Designing a minibinder against an actinomycete N-acetyltransferase

How can a small helical protein hold on to a surface where oily side chains lie among acids, bases and exposed backbone? Covering the nonpolar groups is favorable, but any polar group that loses its water along the way needs a new partner. That was the problem posed by a patch of strands and loops on [ribosomal protein bS18]-alanine N-acetyltransferase from Actinomycetes. All structures and outcomes here were computed, and none was backed by experiment.

The target sequence was: MTPVVTIAPLREEDVPECVRIEHESFPADDPWSADAFRGELRAGHHYVGAYVADELVGYAGLGLTDFESSVHTIAVDKRWQGNGIGRTLLRTLLAVADERRVPVFLEVRTDNVPAITLYVAHGFEHLGRRRRYYQPSGADAYTMGRPAKSD

The starting minibinder, 90 residues long, was: MSERAKEILRKIIAKIREVLRKGERIPPEDRRELVRLIQELRGVDMRIYKDLMKLYLLLRYMPEEPEDQEKAKRKRREVIEEQERKLRES

Predicted starting complex, target first:
Amino acid sequence: MTPVVTIAPLREEDVPECVRIEHESFPADDPWSADAFRGELRAGHHYVGAYVADELVGYAGLGLTDFESSVHTIAVDKRWQGNGIGRTLLRTLLAVADERRVPVFLEVRTDNVPAITLYVAHGFEHLGRRRRYYQPSGADAYTMGRPAKSD
Amino acid sequence: MSERAKEILRKIIAKIREVLRKGERIPPEDRRELVRLIQELRGVDMRIYKDLMKLYLLLRYMPEEPEDQEKAKRKRREVIEEQERKLRES
């Protein structure tokens, strides 16, 4: 039997595992601290976790205002990548943005082809490039945007 | 285009010209008002709504490099002029 991935609100007790995944995923891009994650949760930003048998295997966060939104983070444990979990996390965030009728913005490394491909498939358009956006790596980012749902 | 859609479109065009006169980066309060105006087109004229929401994506981002900024300004101008033409022809 293949385990089922469950999406649920991210919990403060998940923060240590978020930090582990964050440091594995973004080691040269100033990975978030535990305090940064706690700050996001306490600010009331929309954060979800992906769980397999109650183990956190990914997370994603959407910052919202009354007129637009942004993907603050999205990450999947390396052991679980390639199983559609990132797609599921993204779709969960986009469902919130669609309900709110707001556009969605994000930054993504220019060399992260899998993520860019995923975003384009979900209606994100390339808007421009930010040079040396990620530190200390010095990597560039694309800025991408997704129009508000018209239906 | 209905009279209601024309009224909203005139306000949007005026707002866009105001914010572009002030600078290239649009402050949050101006972005909020612009999106609010575009949202008023929902249920009034969905074609114009879709076009202007895509224009908002272009307005939201300002490139850091001068030559990229000039390209972005040209694109914004083209889309704005298209909307103005639709207004005159309706």
């Amino acid at each position: 039997m293949t385990p089922v991935v469950t999406i649920a609100p991210l919990r403060e007790e998940d923060v240590p595992e978020c930090v582990r995944i964050e440091h594995e995923s973004f080691p040269a891009d100033d990975p978030w601290s535990a305090d940064a994650f706690r700050g996001e949760l306490r600010a009331g930003h929309h954060y979800v976790g992906a769980y397999v048998a109650d183990e956190l295997v990914g997370y994603a966060g959407l910052g919202l205002t009354d007129f637009e939104s942004s993907v603050h983070t999205i990450a999947v444990d390396k052991r679980w990548q390639g199983n559609g979990i990132g797609r599921t996390l993204l779709r969960t965030l986009l469902a919130v943005a669609d309900e709110r009728r707001v556009p969605v913005f994000l930054e993504v490394r220019t060399d992260n082809v899998p993520a860019i491909t995923l975003y384009v498939a979900h209606g994100f358009e390339h808007l421009g490039r930010r040079r040396r956006y990620y530190q200390p790596s010095g990597a560039d980012a694309y800025t991408m945007g997704r129009p508000a749902k018209s239906d | 285009m209905s009279e209601r859609a024309k009224e909203i479109l005139r306000k949007i065009i005026a707002k866009i010209r105001e914010v572009l006169r002030k600078g290239e980066r649009i402050p949050p309060e101006d972005r909020r008002e612009l999106v609010r105006l575009i949202q008023e087109l929902r249920g009034v004229d969905m074609r114009i709504y879709k076009d202007l929401m895509k224009l908002y994506l272009l307005l939201r981002y300002m490139p850091e490099e001068p030559e990229d900024q000039e390209k972005a300004k040209r694109k914004r101008r083209e889309v704005i002029e298209e909307q103005e033409r639709k207004l005159r022809e309706s």

In the starting model, the binder's second helix lay against the target's loop residues Asp66, Phe67 and Glu68. Its third helix crossed the target's Pro103, Phe105 and C-terminal tail, and the loop after that helix reached the target's Leu127 to Arg131. Each candidate was made from the best design so far and compared with it.

The first candidate carried Y49I, in the third helix. The binder's Tyr49 had rested against the target's Ser150 and hydrogen bonded to the backbone of neighboring Lys149. The mutation was predicted to impair binding. Isoleucine still touched Ser150, but it had no hydroxyl to offer the backbone, and nearby packing shifted too. The missing hydrogen bond may have contributed, as may the replacement of a flat ring by a branched side chain.

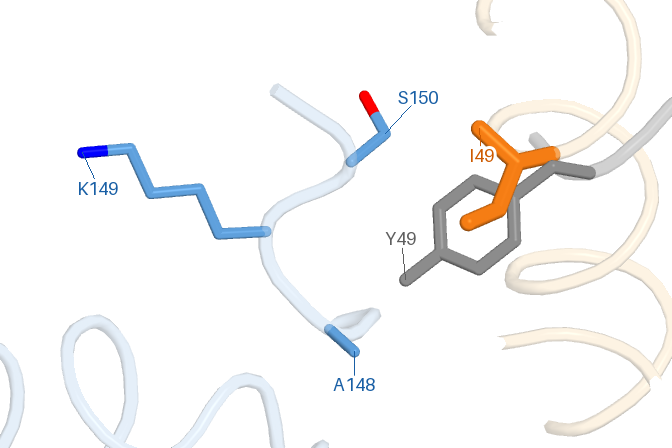
Y49I beside target Ala148, Lys149 and Ser150, with the old side chain in gray, the new one in orange and the target's residues in blue. Throughout, dashed lines are the polar contacts of just the one model drawn; the text follows the consensus of the predictions, so the two can differ.

Next came Q39L, in the second helix, where the binder's Gln39 made a hydrogen bond to the backbone of target Arg101. This was expected to hurt badly, and the binder could no longer be placed reliably on the target. Leucine is similar in size but lacks the amide, which suggested that the polar link mattered.

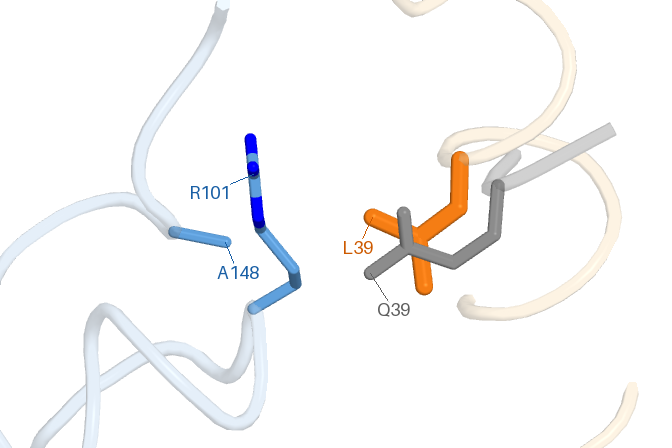
Q39L with target Arg101 and Ala148.

M46L changed a methionine early in the third helix that leaned on the target's Ser150. Predicted binding was essentially unchanged. Leucine made the same contact, so another aliphatic side chain apparently served as well. The mutation was not carried forward.

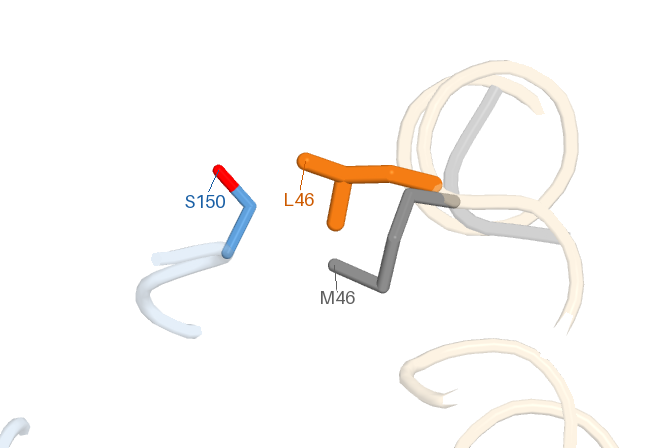
M46L next to target Ser150.

One helical turn along, K50N replaced a binder lysine that also lay against target Ser150. It was expected neither to help nor to hurt, and was left behind. Asparagine only grazed the serine, and the binder's Met53 and Lys54 drew away from target Pro147. Those contacts seemed to count for little.

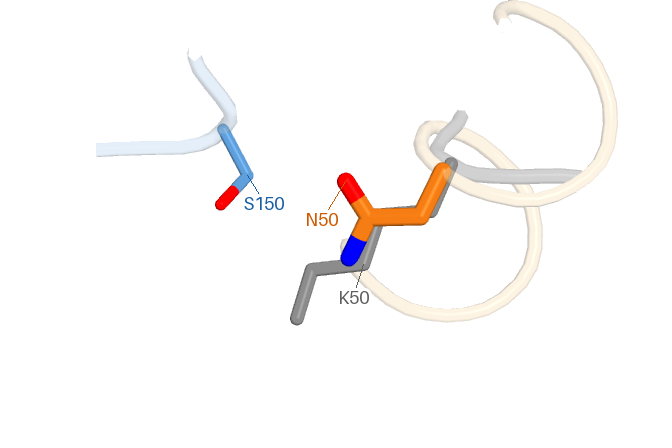
K50N next to target Ser150.

The binder's Arg60, at the end of the third helix, formed a salt bridge with the target's Glu68 and lay against its Phe105. Mutating it, in R60N, was predicted to impair binding severely. No dependable model of the complex emerged. Arginine can cover an aromatic ring while pairing with a carboxylate, and a short, neutral asparagine probably could do neither from this position.

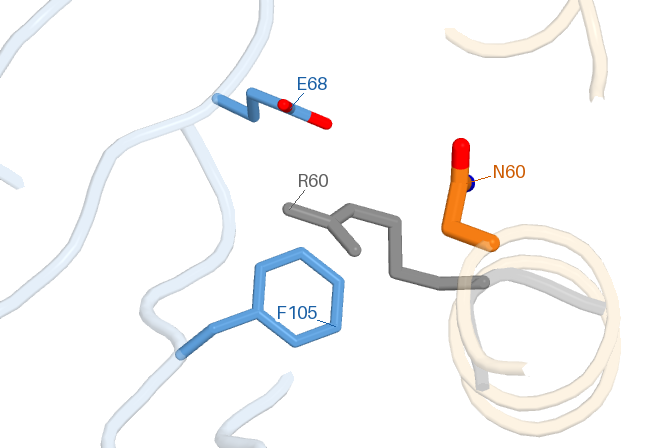
R60N with target Glu68 and Phe105.

R31N made the same exchange in the second helix, where the binder's Arg31 touched target Phe67 and paired with target Glu68. The expected harm was large, and the binder's position became too uncertain to read contacts from. The loss of reach and of the charged guanidinium group was a likely cause.

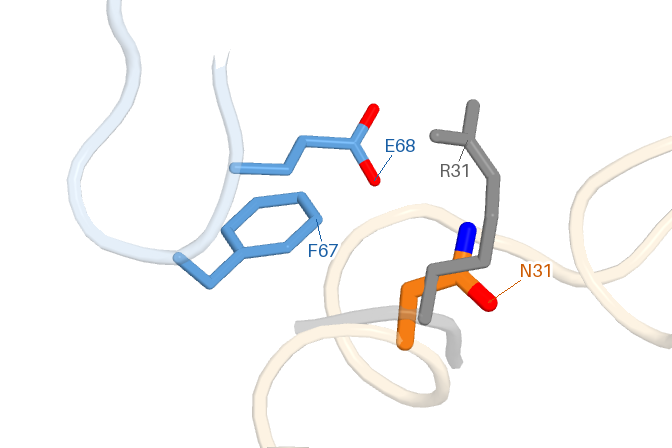
R31N with target Phe67 and Glu68.

With K50G, the change fell again on the binder lysine beside target Ser150. Glycine was predicted to impair binding. It scarcely reached the serine, and the binder's Arg42 and Tyr49 lost their hydrogen bonds to the backbone of the target's tail. Since asparagine had been tolerated with equally little contact, the trouble probably lay in glycine's flexibility, which can loosen a helix and unsettle its neighbors.

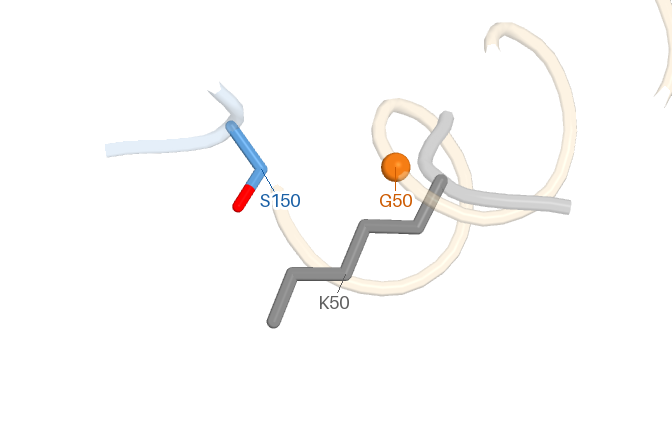
K50G near target Ser150.

M46H put an imidazole ring in place of the binder methionine that rested on target Ser150. This candidate was expected to hurt binding. Histidine gave up the serine contact and only brushed target Asp151. Taken with the leucine result, that suggested an aliphatic chain fitted here better than a rigid, polar ring.

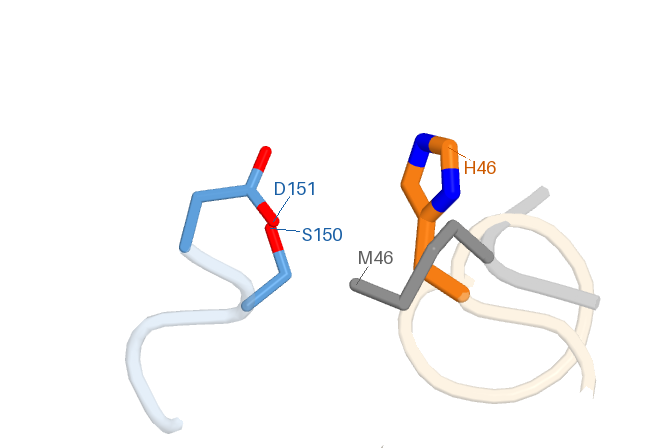
M46H with target Ser150 and Asp151.

In R31K, lysine replaced the binder arginine that contacted target Phe67 and Glu68. Binding was predicted to be greatly impaired, with no trustworthy placement of the binder. Positive charge alone was evidently insufficient. Both lysine and asparagine lack arginine's flat guanidinium, whose shape and hydrogen bonding probably suited the adjacent ring and carboxylate.

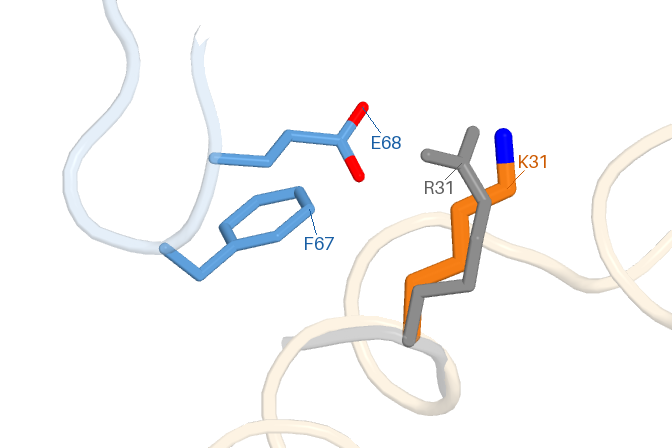
R31K with target Phe67 and Glu68.

Y56H altered the third helix, where the binder's Tyr56 covered target Pro103 and Phe105 and hydrogen bonded to target Glu68. The mutation was expected to hurt a great deal, and it left the bound arrangement unresolved. Histidine is aromatic and can form hydrogen bonds, but it was probably too short to span the nonpolar patch and still reach the acid.

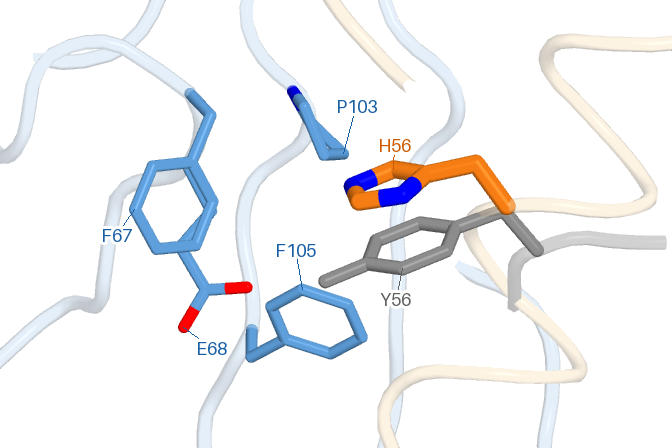
Y56H among target Phe67, Glu68, Pro103 and Phe105.

The next candidate, still built on the starting sequence, carried V35M. The binder's Val35 sat in the second helix against target Phe67. Methionine was predicted to improve binding, and this became the best design so far. The longer side chain kept Phe67 and also reached target Pro103, plausibly filling nonpolar space between them. Elsewhere, binder Arg42 gained a salt bridge to target Asp151, while binder Tyr49 lost its hydrogen bond to the target backbone, so that bond was apparently dispensable in this setting.

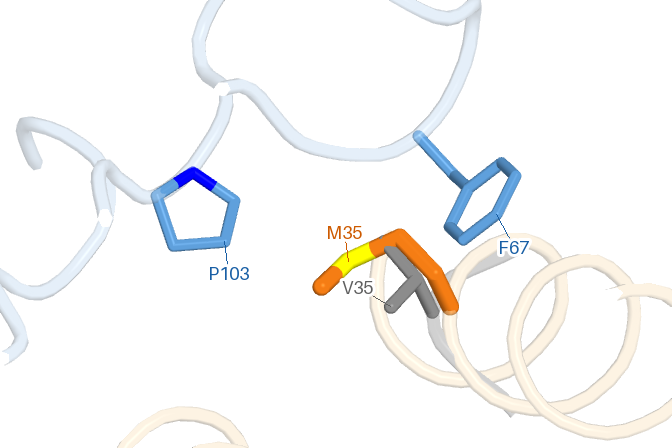
V35M with target Phe67 and Pro103.

With Met35 in place, Y61E changed the loop after the third helix. The binder's Tyr61 lay across target Leu127, Gly128 and Thr143 and hydrogen bonded to the backbone of target Arg129. Glutamate was expected to hurt. It formed a salt bridge with target Arg130 and still touched Thr143, but the tyrosine's other contacts disappeared, as did the bridge from binder Arg42 to target Asp151. A new ion pair seemingly could not repay the lost coverage of the strand.

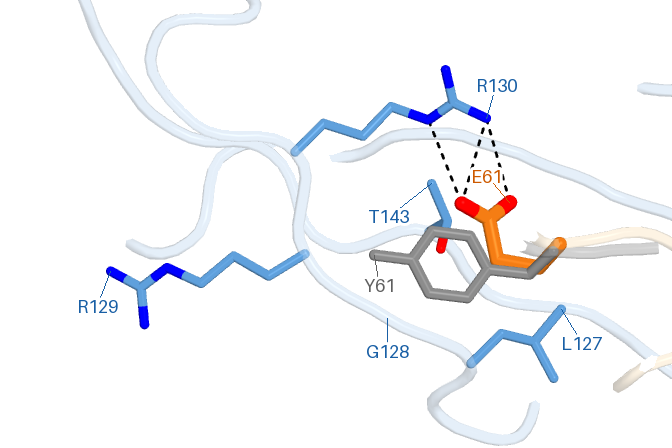
Y61E with target Leu127, Gly128, Arg129, Arg130 and Thr143.

R32Y took the binder's Arg32, a second-helix residue that touched target Phe67 and formed a salt bridge with target Asp66, to tyrosine. The prediction was a large impairment of binding. Tyrosine stayed in contact with both residues but could not pair with the charge, which was the likeliest cause. Farther away, binder Arg42 lost its bridge to target Asp151, and binder Tyr61 traded target Gly128 and the Arg129 backbone for Phe105.

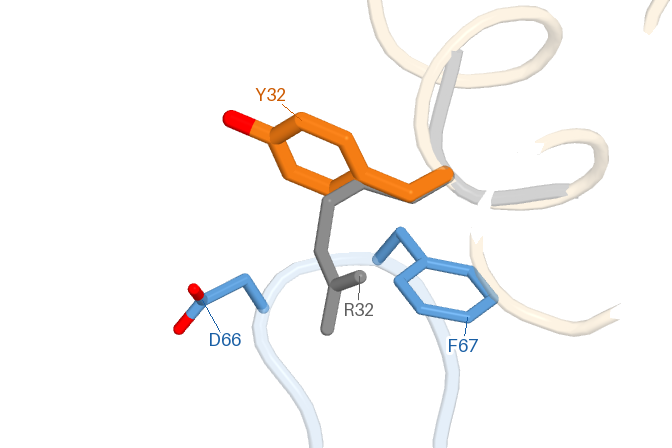
R32Y beside target Asp66 and Phe67.

Y61N placed asparagine at the binder tyrosine that covered target Leu127, Gly128 and Thr143 and bonded to the Arg129 backbone. It was predicted to impair binding. Only the Leu127 contact survived. A charged and a neutral polar replacement had now both fallen short, pointing to the size and reach of the aromatic side chain.

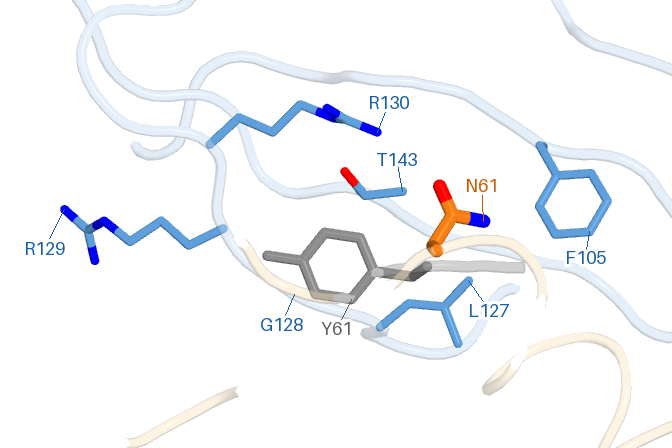
Y61N with target Phe105, Leu127 through Arg130, and Thr143.

Near the start of the second helix, P28E replaced a binder proline that only skimmed target Phe67. Expected binding stayed about level, and the mutation was not kept. Glutamate settled against Phe67, and binder Tyr61 gained contact with target Phe105 and a hydrogen bond to target Glu107. The binder's Arg42 and Tyr61 also lost the same contacts as in R32Y. Their loss at no net cost here supported blaming that earlier result on the Asp66 salt bridge, although the new contacts may have compensated.

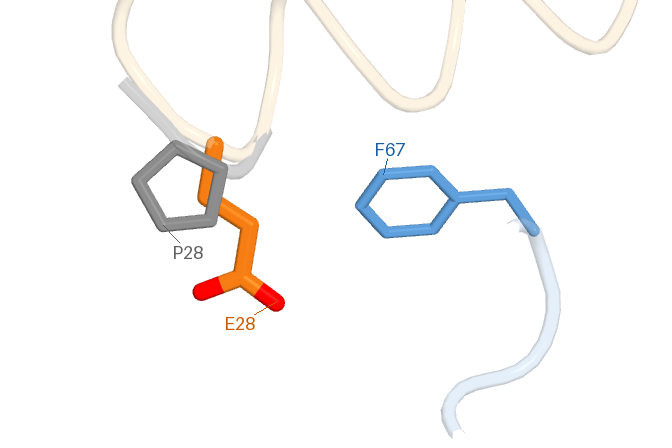
P28E next to target Phe67.

L57I exchanged isomers in the third helix, where the binder's Leu57 nestled against target Phe105, Arg146 and Pro147. The swap was expected to hurt. Isoleucine kept Phe105 and Pro147, left Arg146, and reached the target's Pro103, Leu127 and Gly145, so the contacts did not explain the result. Branching close to the backbone may have suited the helix less well.

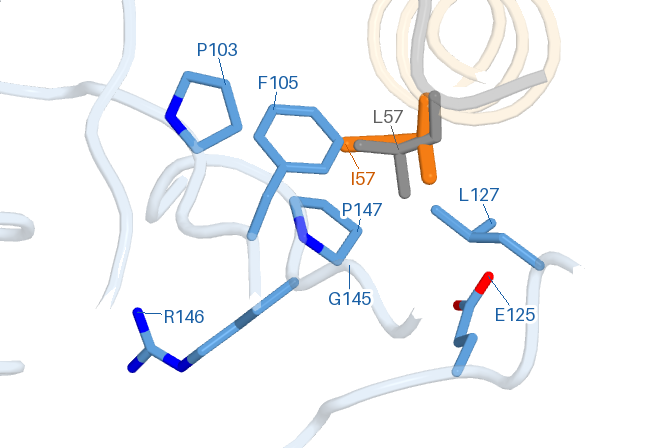
L57I among target Pro103, Phe105, Glu125, Leu127 and Gly145 through Pro147.

M62V changed a methionine in the binder's loop after the third helix that had no lasting contact with the target. Valine was predicted to improve binding, and it was kept. Its backbone hydrogen bonded to target Arg130. Binder Leu57 gained target Leu127 and Gly145, and binder Tyr61 settled against target Arg129, while binder Lys50 left target Ser150. Because the new bond came from the main chain, valine probably acted indirectly, by favoring a loop shape that fitted the target's strand.

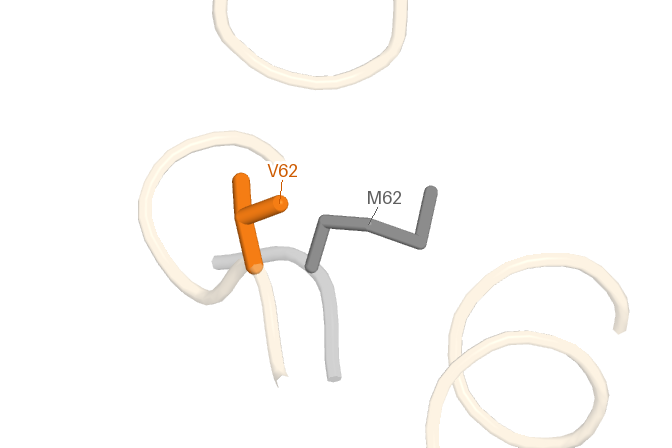
M62V, with no target residue close enough to be drawn.

The best design overall was V35M+M62V. It had a confidently modelled interface and was predicted to bind far better than the starting design.

Its sequence was: MSERAKEILRKIIAKIREVLRKGERIPPEDRRELMRLIQELRGVDMRIYKDLMKLYLLLRYVPEEPEDQEKAKRKRREVIEEQERKLRES

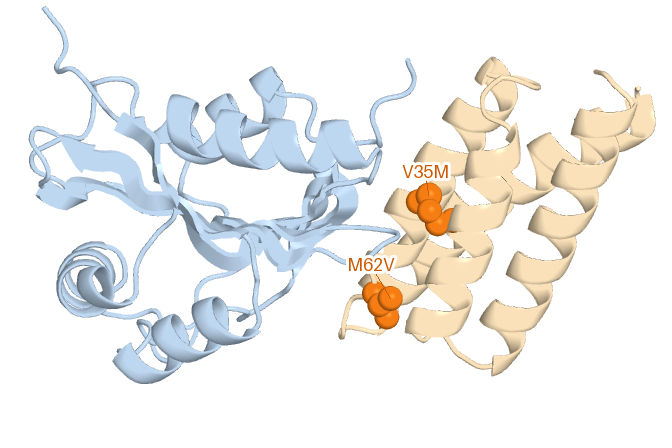
The final complex, with the target in pale blue, the binder in pale orange and the changed side chains, Met35 and Val62, as orange spheres.

For this target, the predictions favored a nonpolar center bordered by closely matched polar partners. On the acidic side, they called for binder arginines at 31 and 60 facing target Glu68, and at 32 facing target Asp66. The binder's Tyr56 linked Glu68 to the target's Pro103 and Phe105, and its Gln39 supplied an amide for the backbone of target Arg101. Every mutation tried at these positions was expected to hurt greatly, even lysine for arginine at 31.

For packing, the predictions favored a long, flexible methionine at binder position 35, leucine over isoleucine at 57, and tyrosines at 49 and 61, with valine at 62 apparently shaping the loop. There was more freedom at the edges, where binder position 28 accepted glutamate, 46 accepted leucine and 50 accepted asparagine. The changes to avoid were removing the arginine salt bridges or the glutamine's amide, shrinking the tyrosines, and placing histidine at 46 or glycine at 50.